The target is a helix-turn-helix transcriptional regulator from Pseudonocardia.

Target sequence: MGRPDGVAHDGCPIARTSALLRDSWTVLVVRDLGDGLHRFDDLVAHLGISRTVLAGRLAELVAVGAVERVDYREPGSRRRQEYHLTAAGEELGPVLAAMGTWGRRHLPRALPRTGRARRLPSAPRTG

Starting nanobody, numbered sequentially rather than by an antibody scheme: QVQLQESGGGLVQPGGSLRLSCAASGTPFGPFRVGWYRQAPGKERELVASISGRGSIKYAESVEGRFTISRDNVKNTLYLQMNSLKPEDTAMYYCRDAWTGSWGQGTQVTVSS

Backbone model:
């Protein structure tokens, strides 16, 4: 798959980071991983994200080295996977915190008719 | 902007106890882990203990069983109860909010043999 922006000079670190973080589901997945939610099913339940969408977001985070996958299995159970932020992934915390601080100060809170302002149309619950 | 203020350090004899506190002001602790780190002179800063907002706790092997981390979300305060202190626990102790990357200014713990 090609680069999302098609920019010939992807040497700009902000542009590269923005491409990773442009999807609101990616941001929320990183937040929840940092808060200690590591099992796929727990992330699905907490975020209300479809399994297909979550799998894609986790794969992207793994590919860039922000998340690592650890396989987990219990006797007589289906295989389970845990996902953990790497050291590089944990460094996304301050990035997201700064975004939140700026948004809190400068973006008026809108009252959506059905929910919180952070819910975005590109991340439907059922996919 | 989060501001972190540690307190509770001091001079104590081996085998003694101290309780460190870290108060968060400005904004509450974030959704990532909050924790205590320490740095002895000439050494790298190392993790001592951390706790997530959901209560998951990690300890450095050298302090497990002796130190207890806890968090009071109402007071926005992080604690470290340090028991059975040893001279090797001597260090500057720092509070960190992983969400913001913020550090406190530190509180000195000295265990004099």
């Amino acid at each position: 798959m090609g680069r999302p922006d098609g920019v010939a000079h992807d040497g700009c670190p902000i542009a590269r980071t923005s491409a990773l973080l442009r999807d609101s589901w990616t941001v929320l997945v990183v937040r929840d991983l940092g808060d200690g939610l590591h099992r796929f099913d727990d992330l699905v339940a907490h975020l209300g994200i479809s399994r297909t969408v979550l799998a894609g977001r986790l794969a992207e985070l793994v590919a860039v080295g922000a998340v690592e996958r650890v396989d987990y299995r219990e006797p007589g159970s289906r295989r389970r996977q845990e996902y953990h932020l790497t050291a590089a992934g944990e460094e996304l915390g301050p990035v997201l915190a700064a975004m939140g601080t700026w948004g809190r100060r400068h973006l008026p809170r809108a009252l959506p008719r059905t929910g919180r302002a952070r819910r975005l149309p590109s991340a439907p619950r059922t996919g | 902007q989060v501001q972190l203020q540690e307190s509770g350090g001091g001079l104590v004899q081996p085998g003694g106890s101290l309780r460190l506190s870290c108060a968060a002001s400005g904004t509450p602790f974030g959704p990532f882990r909050v924790g205590w780190y320490r740095q002895a002179p000439g050494k790298e800063r190392e993790l001592v203990a951390s706790i997530s907002g959901r209560g998951s706790i990690k300890y450095a092997e050298s302090v497990e069983g002796r130190f207890t981390i806890s968090r009071d979300n109402v007071k926005n305060t992080l604690y470290l109860q340090m028991n059975s202190l040893k001279p090797e626990d001597t260090a500057m102790y720092y509070c960190r909010d992983a969400w913001t990357g913020s550090w406190g200014q530190g509180t000195q713990v000295t265990v004099s043999s």

Every structure and every effect on binding described here is a computational prediction, not a measurement.

Does the R33→E/S52→L variant lose affinity for the target? These edits fall in CDR1 and CDR2 of the starting binder, the first parent, which has no reliable pose and so no contacts to assign. Yes, predicted affinity is lost. The variant, with one charge reversed and one hydroxyl removed, also lacks a reliable pose, so contacts offer no explanation.

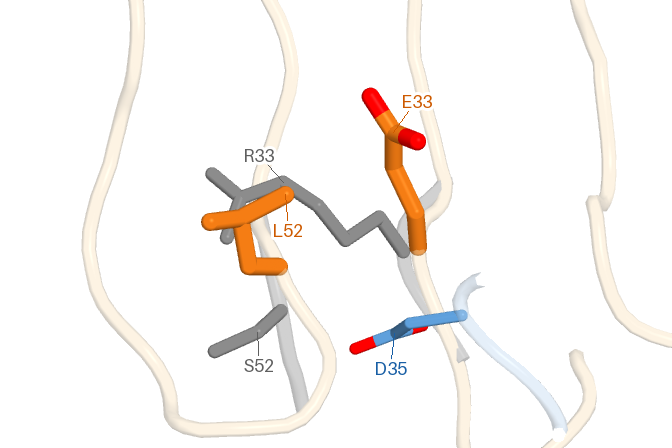
R33→E/S52→L near target D35, with the old binder laid onto the new pose, old side chains in gray, new ones in orange and target residues in blue. Only one of the repeated predictions is pictured each time, with dashes for its possible hydrogen bonds; the discussion ignores those that don't recur across predictions.

Is the binder worse than the parent after R54→H, which replaces a CDR2 arginine with no known partner? Yes, it is predicted to bind worse. Histidine is shorter and mostly uncharged, but the pose remains too uncertain to say whether that matters.

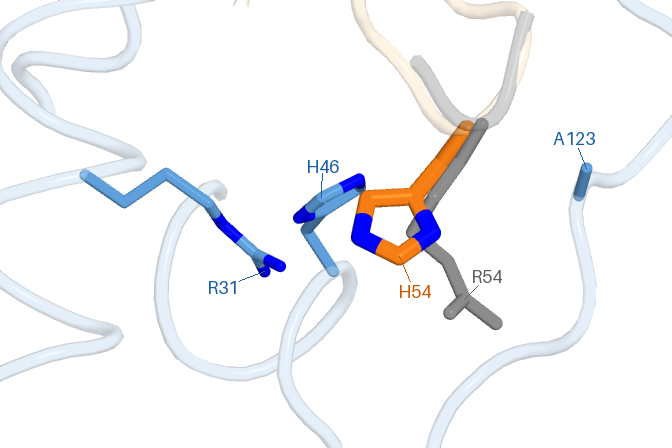
R54→H with target R31, H46 and A123, the old binder laid onto the new pose.

Does the T27→I/A98→V variant hold onto the target as well as before? Neither T27 in CDR1 nor A98 in CDR3 has an established contact. No, it is expected to hold on less well. The added hydrophobic bulk brings no settled pose, and the cause is unclear.

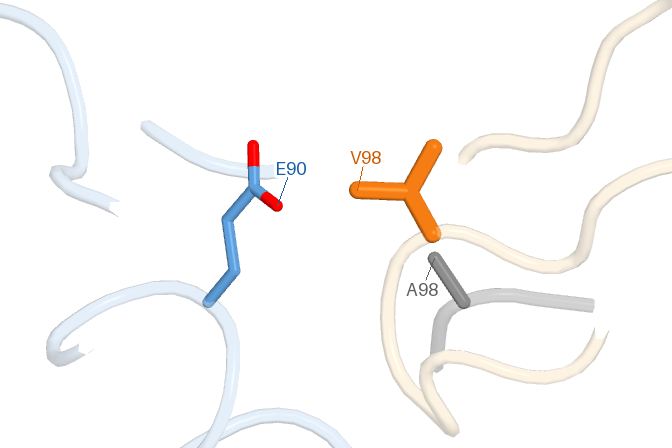
A98→V near target E90.

Is F32→M/W99→Y beneficial, detrimental or neutral? It changes aromatic residues in CDR1 and CDR3, neither yet placed against the target. It is computed to be detrimental. A flexible chain replaces one ring and a smaller ring replaces the other, but the pose is still unresolved and neither edit can be singled out.

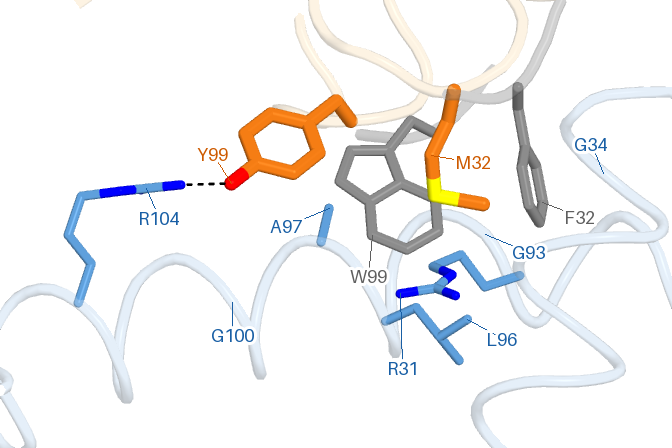
F32→M/W99→Y with target R31, G34, G93, L96 and A97.

Does T100→V/G101→F, at neighboring CDR3 positions with no defined contacts, cost affinity? Yes, modelled affinity falls. The loop becomes more hydrophobic and probably less flexible, yet no dependable pose emerges to explain the loss.

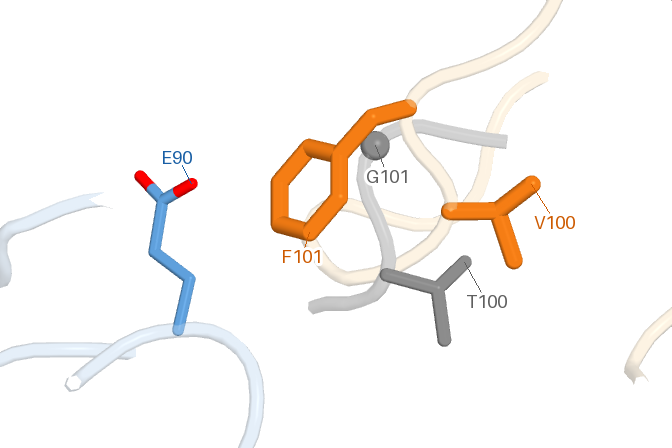
T100→V/G101→F near target E90, the old binder laid onto the new pose.

Does S52→G, removing a CDR2 side chain with no assigned partner, make a worse binder than the parent? Yes, predicted binding is worse. Glycine gives up a hydroxyl and loosens the backbone, though the uncertain pose cannot show whether either is responsible.

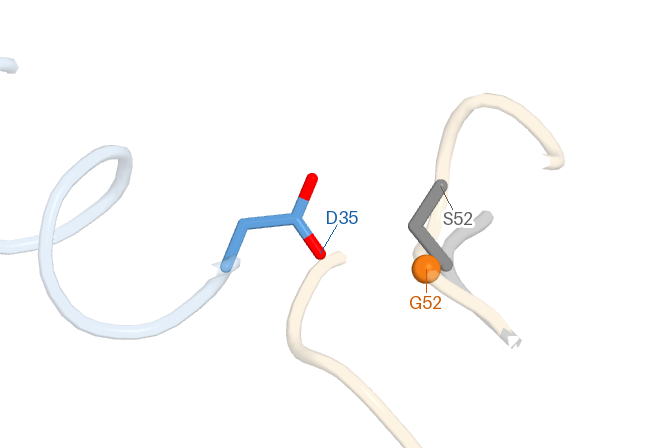
S52→G near target D35, the old binder laid onto the new pose.

Does the binder hold on as well after F32→N, where the CDR1 phenylalanine has no established contact? No, its computed hold is weaker. Trading a hydrophobic ring for a small polar amide could remove useful packing surface, but there is no trustworthy pose to confirm it.

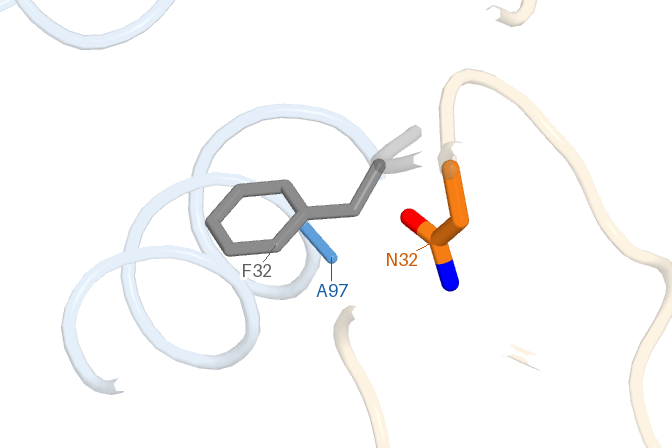
F32→N near target A97, the old binder laid onto the new pose.

Does S52→T, at the CDR2 serine that still has no defined partner, help, hurt or make no difference? It is predicted to help greatly, and this variant becomes the parent. A credible pose appears, in which binder T52 hydrogen-bonds to the backbone of target D35 and rests against D35 and G36, where a helix gives way to a loop. Threonine keeps serine's hydroxyl and adds a methyl group, which probably supplies packing and steadies the hydroxyl's orientation. Glycine offers neither feature, and leucine has no hydroxyl.

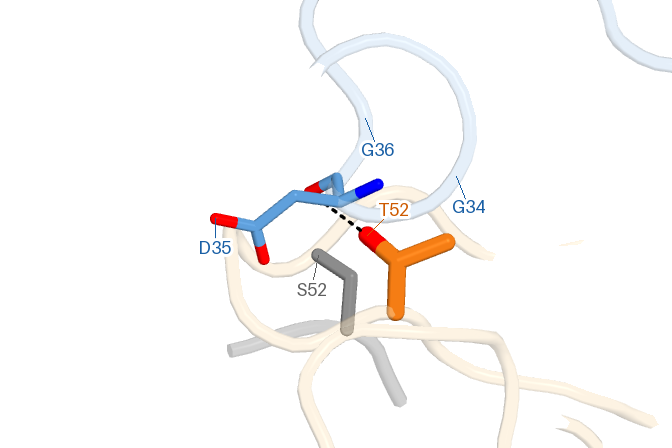
S52→T with target G34, D35 and G36.

Does the A98→G variant lose affinity? In the new parent, this CDR3 alanine only grazes target E90, G93 and P94. Yes, it is expected to lose affinity. Glycine grazes the same residues, so the contacts do not explain the drop; a more flexible CDR3 is one possibility.

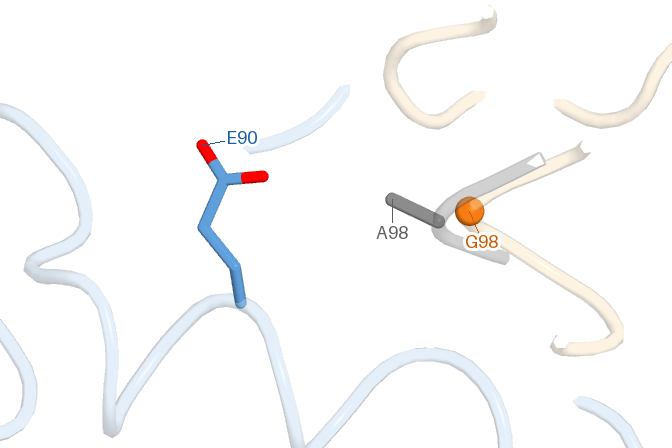
A98→G beside target E90.

Is the binder worse after F32→L/A98→Y? Binder F32 nestles against target V30, R31, G34, L85, E90 and G93, while A98 lies lightly against E90, G93 and P94. Yes, it is predicted to bind far worse, and the pose is no longer reliable. Leucine may fill the phenylalanine's site poorly, or tyrosine may crowd the target helix; this round cannot separate the two.

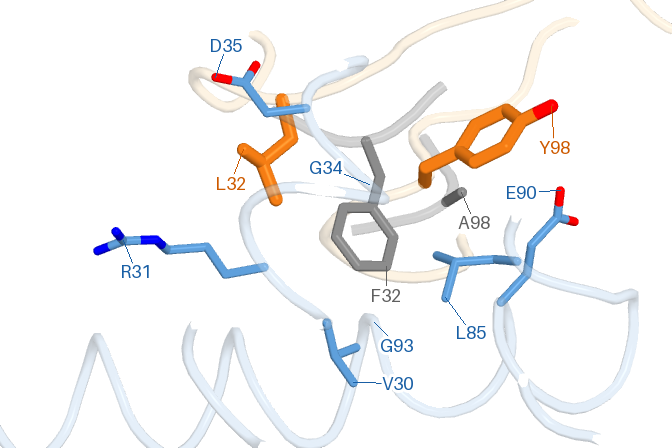
F32→L/A98→Y with target V30, R31, G34, L85, E90 and G93.

Does the T52→S/A98→N variant keep its hold? Binder T52 bonds to the backbone of target D35 and packs against D35 and G36, and A98 skims the helix around G93. No, the modelled hold is much weaker, and the binder has no settled placement. Going back to serine undoes the edit that produced a pose, which could well account for this, so asparagine's own effect is unknown.

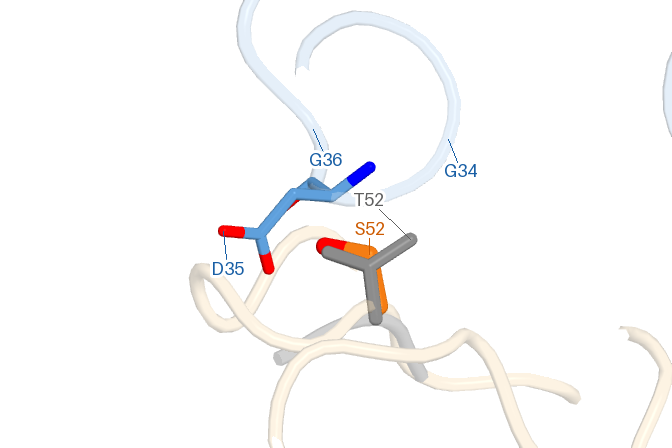
T52→S with target G34, D35 and G36, the variant laid onto the earlier design's pose.

Is F32→I/G101→I a gain, a loss or neither? Binder F32 occupies the site around target V30, G34 and L85, and G101 in CDR3 just brushes target P94. It is a large predicted loss, leaving no dependable pose. Branched isoleucine may be a poor stand-in for a flat ring, and it may also restrict the loop where glycine was, but the effects are not separated.

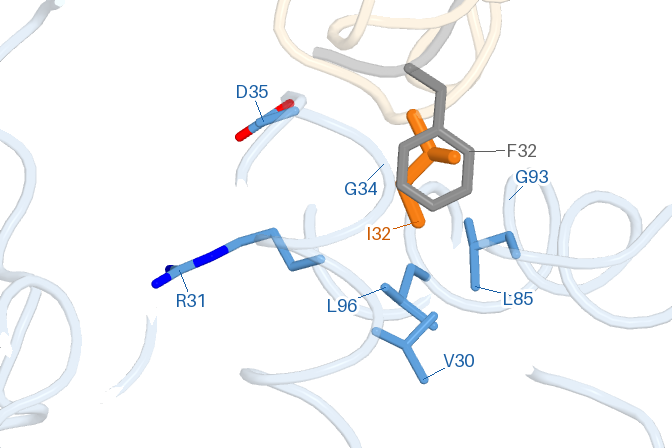
F32→I with target V30, R31, G34, L85 and G93.

Does F29→L/G53→R reduce affinity? Binder F29 in CDR1 makes no lasting contact, and G53 in CDR2 only just reaches target D35. No, predicted affinity rises sharply, and both edits are carried into the new parent. Binder R53 forms a salt bridge with target D35, while L29 still has no steady partner. Nearby, binder R54 now packs against target G36 and binder S56 hydrogen-bonds to target H38, although F32 gives up its packing on target E90. Pairing a positive side chain with the aspartate is the likeliest reason for the gain, but neither edit is tested alone.

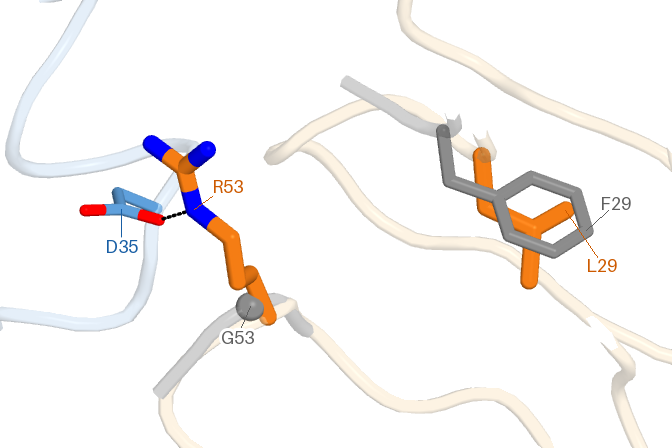
F29→L/G53→R with target D35.

Is the R33→D/R53→G variant a worse binder than this parent? Binder R33 packs against target E90 and forms a salt bridge with it, and R53 pairs with target D35. Yes, it is computed to bind much worse, and the pose shifts. Binder D33 merely grazes target G34. The backbone of G53 hydrogen-bonds to target D35, and binder P31 gains packing on target R31. Binder T52 and R54 make new hydrogen bonds to D35, but T52 comes away from target G36, and R54 loses its salt bridge and backbone-to-backbone bond with D35. The new contacts apparently cannot replace the lost charge pairs, and an aspartate near target E90 may add repulsion.

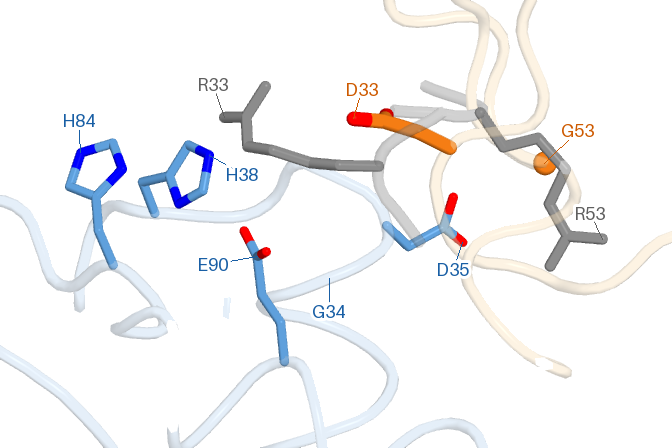
R33→D/R53→G with target G34, D35, H38, H84 and E90.

Does the binder hold on as well with F32→Y/S56→G? Binder F32 sits against target V30, R31, G34, L85 and G93, and S56 in CDR2 hydrogen-bonds to target H38. No, it is expected to hold on far less well, with no credible pose. Tyrosine's hydroxyl may not fit a snug, largely nonpolar site, and glycine cannot make serine's side-chain bond. Either or both could be responsible.

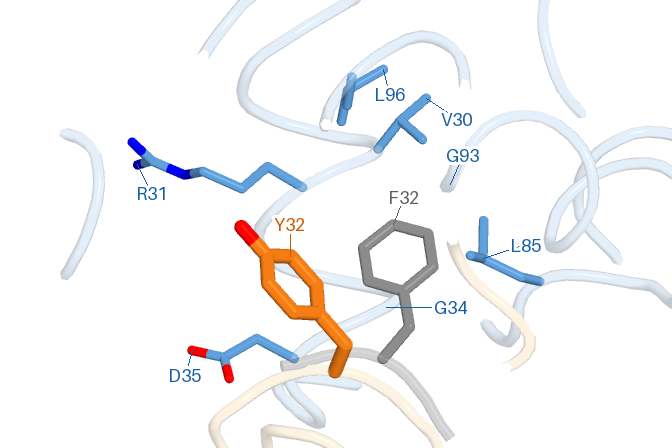
F32→Y with target V30, R31, G34, L85 and G93, the variant laid onto the earlier design's pose.

Is T52→H/W99→Y beneficial, detrimental or neutral? Binder T52 grips target D35 and G36, and W99 in CDR3 lies on target G93, L96 and A97. It is predicted to be strongly detrimental. Y99 covers the same helical patch, but H52 keeps only the packing on G36. Binder R54 also loses its backbone-to-backbone bond with target D35, and S56 its bond to target H38. This suggests that the larger histidine unseats CDR2, though tyrosine's smaller ring may contribute.

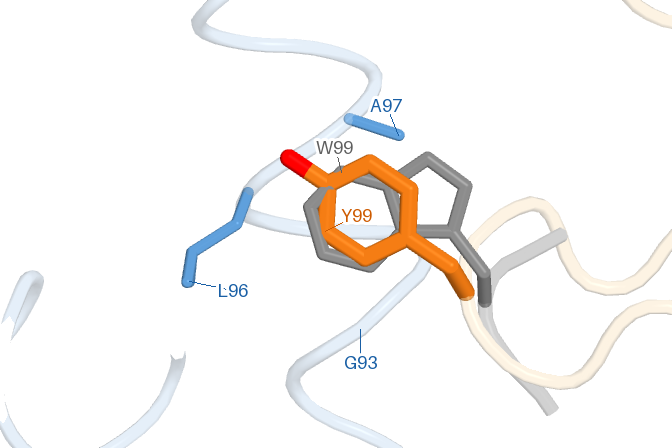
W99→Y with target G93, L96 and A97.

Does F32→L on its own lose affinity? The parent's ring is wedged against target V30, R31, G34, L85 and G93. Yes, modelled affinity drops steeply, and the pose becomes unreliable. With no second edit involved, this shows that hydrophobicity alone is not enough here. Target G34 and G93 have no side chains, so they probably leave a shallow surface that phenylalanine's broad, flat ring covers best. That reading also fits the rounds with methionine, asparagine and isoleucine, while tyrosine brings an extra hydroxyl to accommodate.

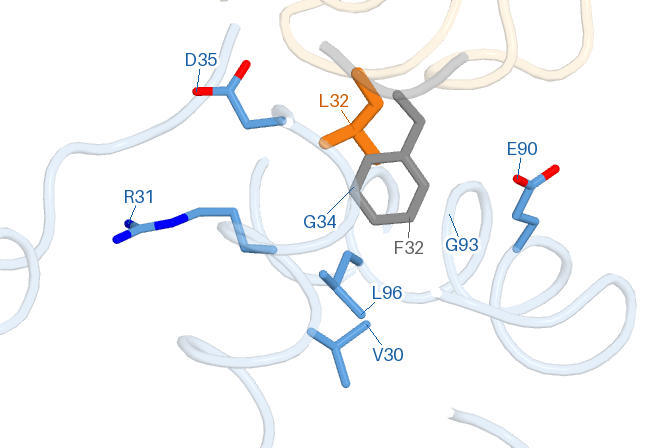
F32→L with target V30, R31, G34, E90, G93 and L96.

Is the binder worse after R53→E/S56→G? Binder R53 forms a salt bridge with target D35, and S56 a hydrogen bond with target H38. Yes, predicted binding is far worse, and no settled pose remains. Glutamate would be expected to repel the aspartate, and glycine removes the hydroxyl that reached the histidine. Their separate costs are unknown.

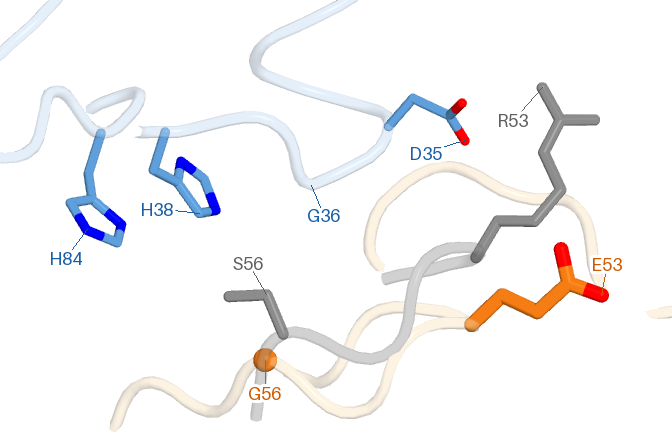
R53→E/S56→G with target D35, G36, H38 and H84.

The best design overall carries F29→L/S52→T/G53→R. It is predicted to bind far better than the starting nanobody, with moderate confidence in its interface.

Its sequence: QVQLQESGGGLVQPGGSLRLSCAASGTPLGPFRVGWYRQAPGKERELVASITRRGSIKYAESVEGRFTISRDNVKNTLYLQMNSLKPEDTAMYYCRDAWTGSWGQGTQVTVSS

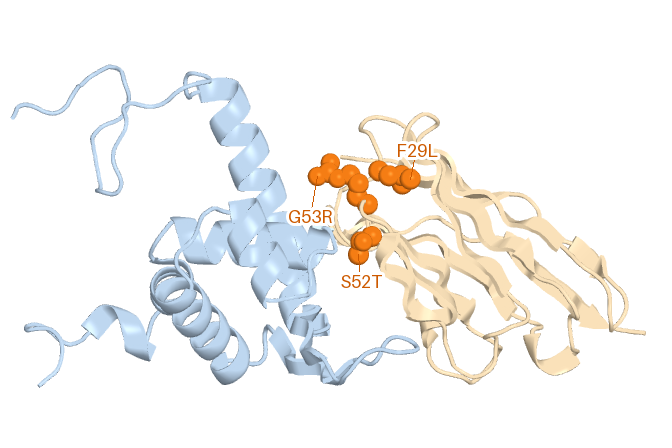
The final complex, with the target in pale blue, the binder in pale orange and the side chains that differ from the start as orange spheres.

The predictions favor a binder whose CDR2 gathers around target D35 and the loop that follows it. Binder position 52 does best with threonine, compact and able both to pack and to bond to the target backbone. Arginines at binder positions 53 and 54 pair with D35, and R54 also bonds backbone to backbone with it, packs along target D35, G36 and L37, and hydrogen-bonds to target H46. A small hydroxyl side chain at binder position 56 reaches target H38.

On the neighboring surface, the predictions favor phenylalanine at binder position 32, against target V30, R31, G34, L85 and G93, and a positive side chain at 33 for target E90. Tryptophan at binder position 99 covers target G93, L96 and A97, with alanine retained beside it at 98. The single edits argue most directly for keeping T52 and F32, and against glycine at 98 or histidine at 54. Evidence from paired edits is less certain, but it weighs against acidic residues facing target D35 or E90, bulky residues at binder position 52, and stripping the side chain from 56.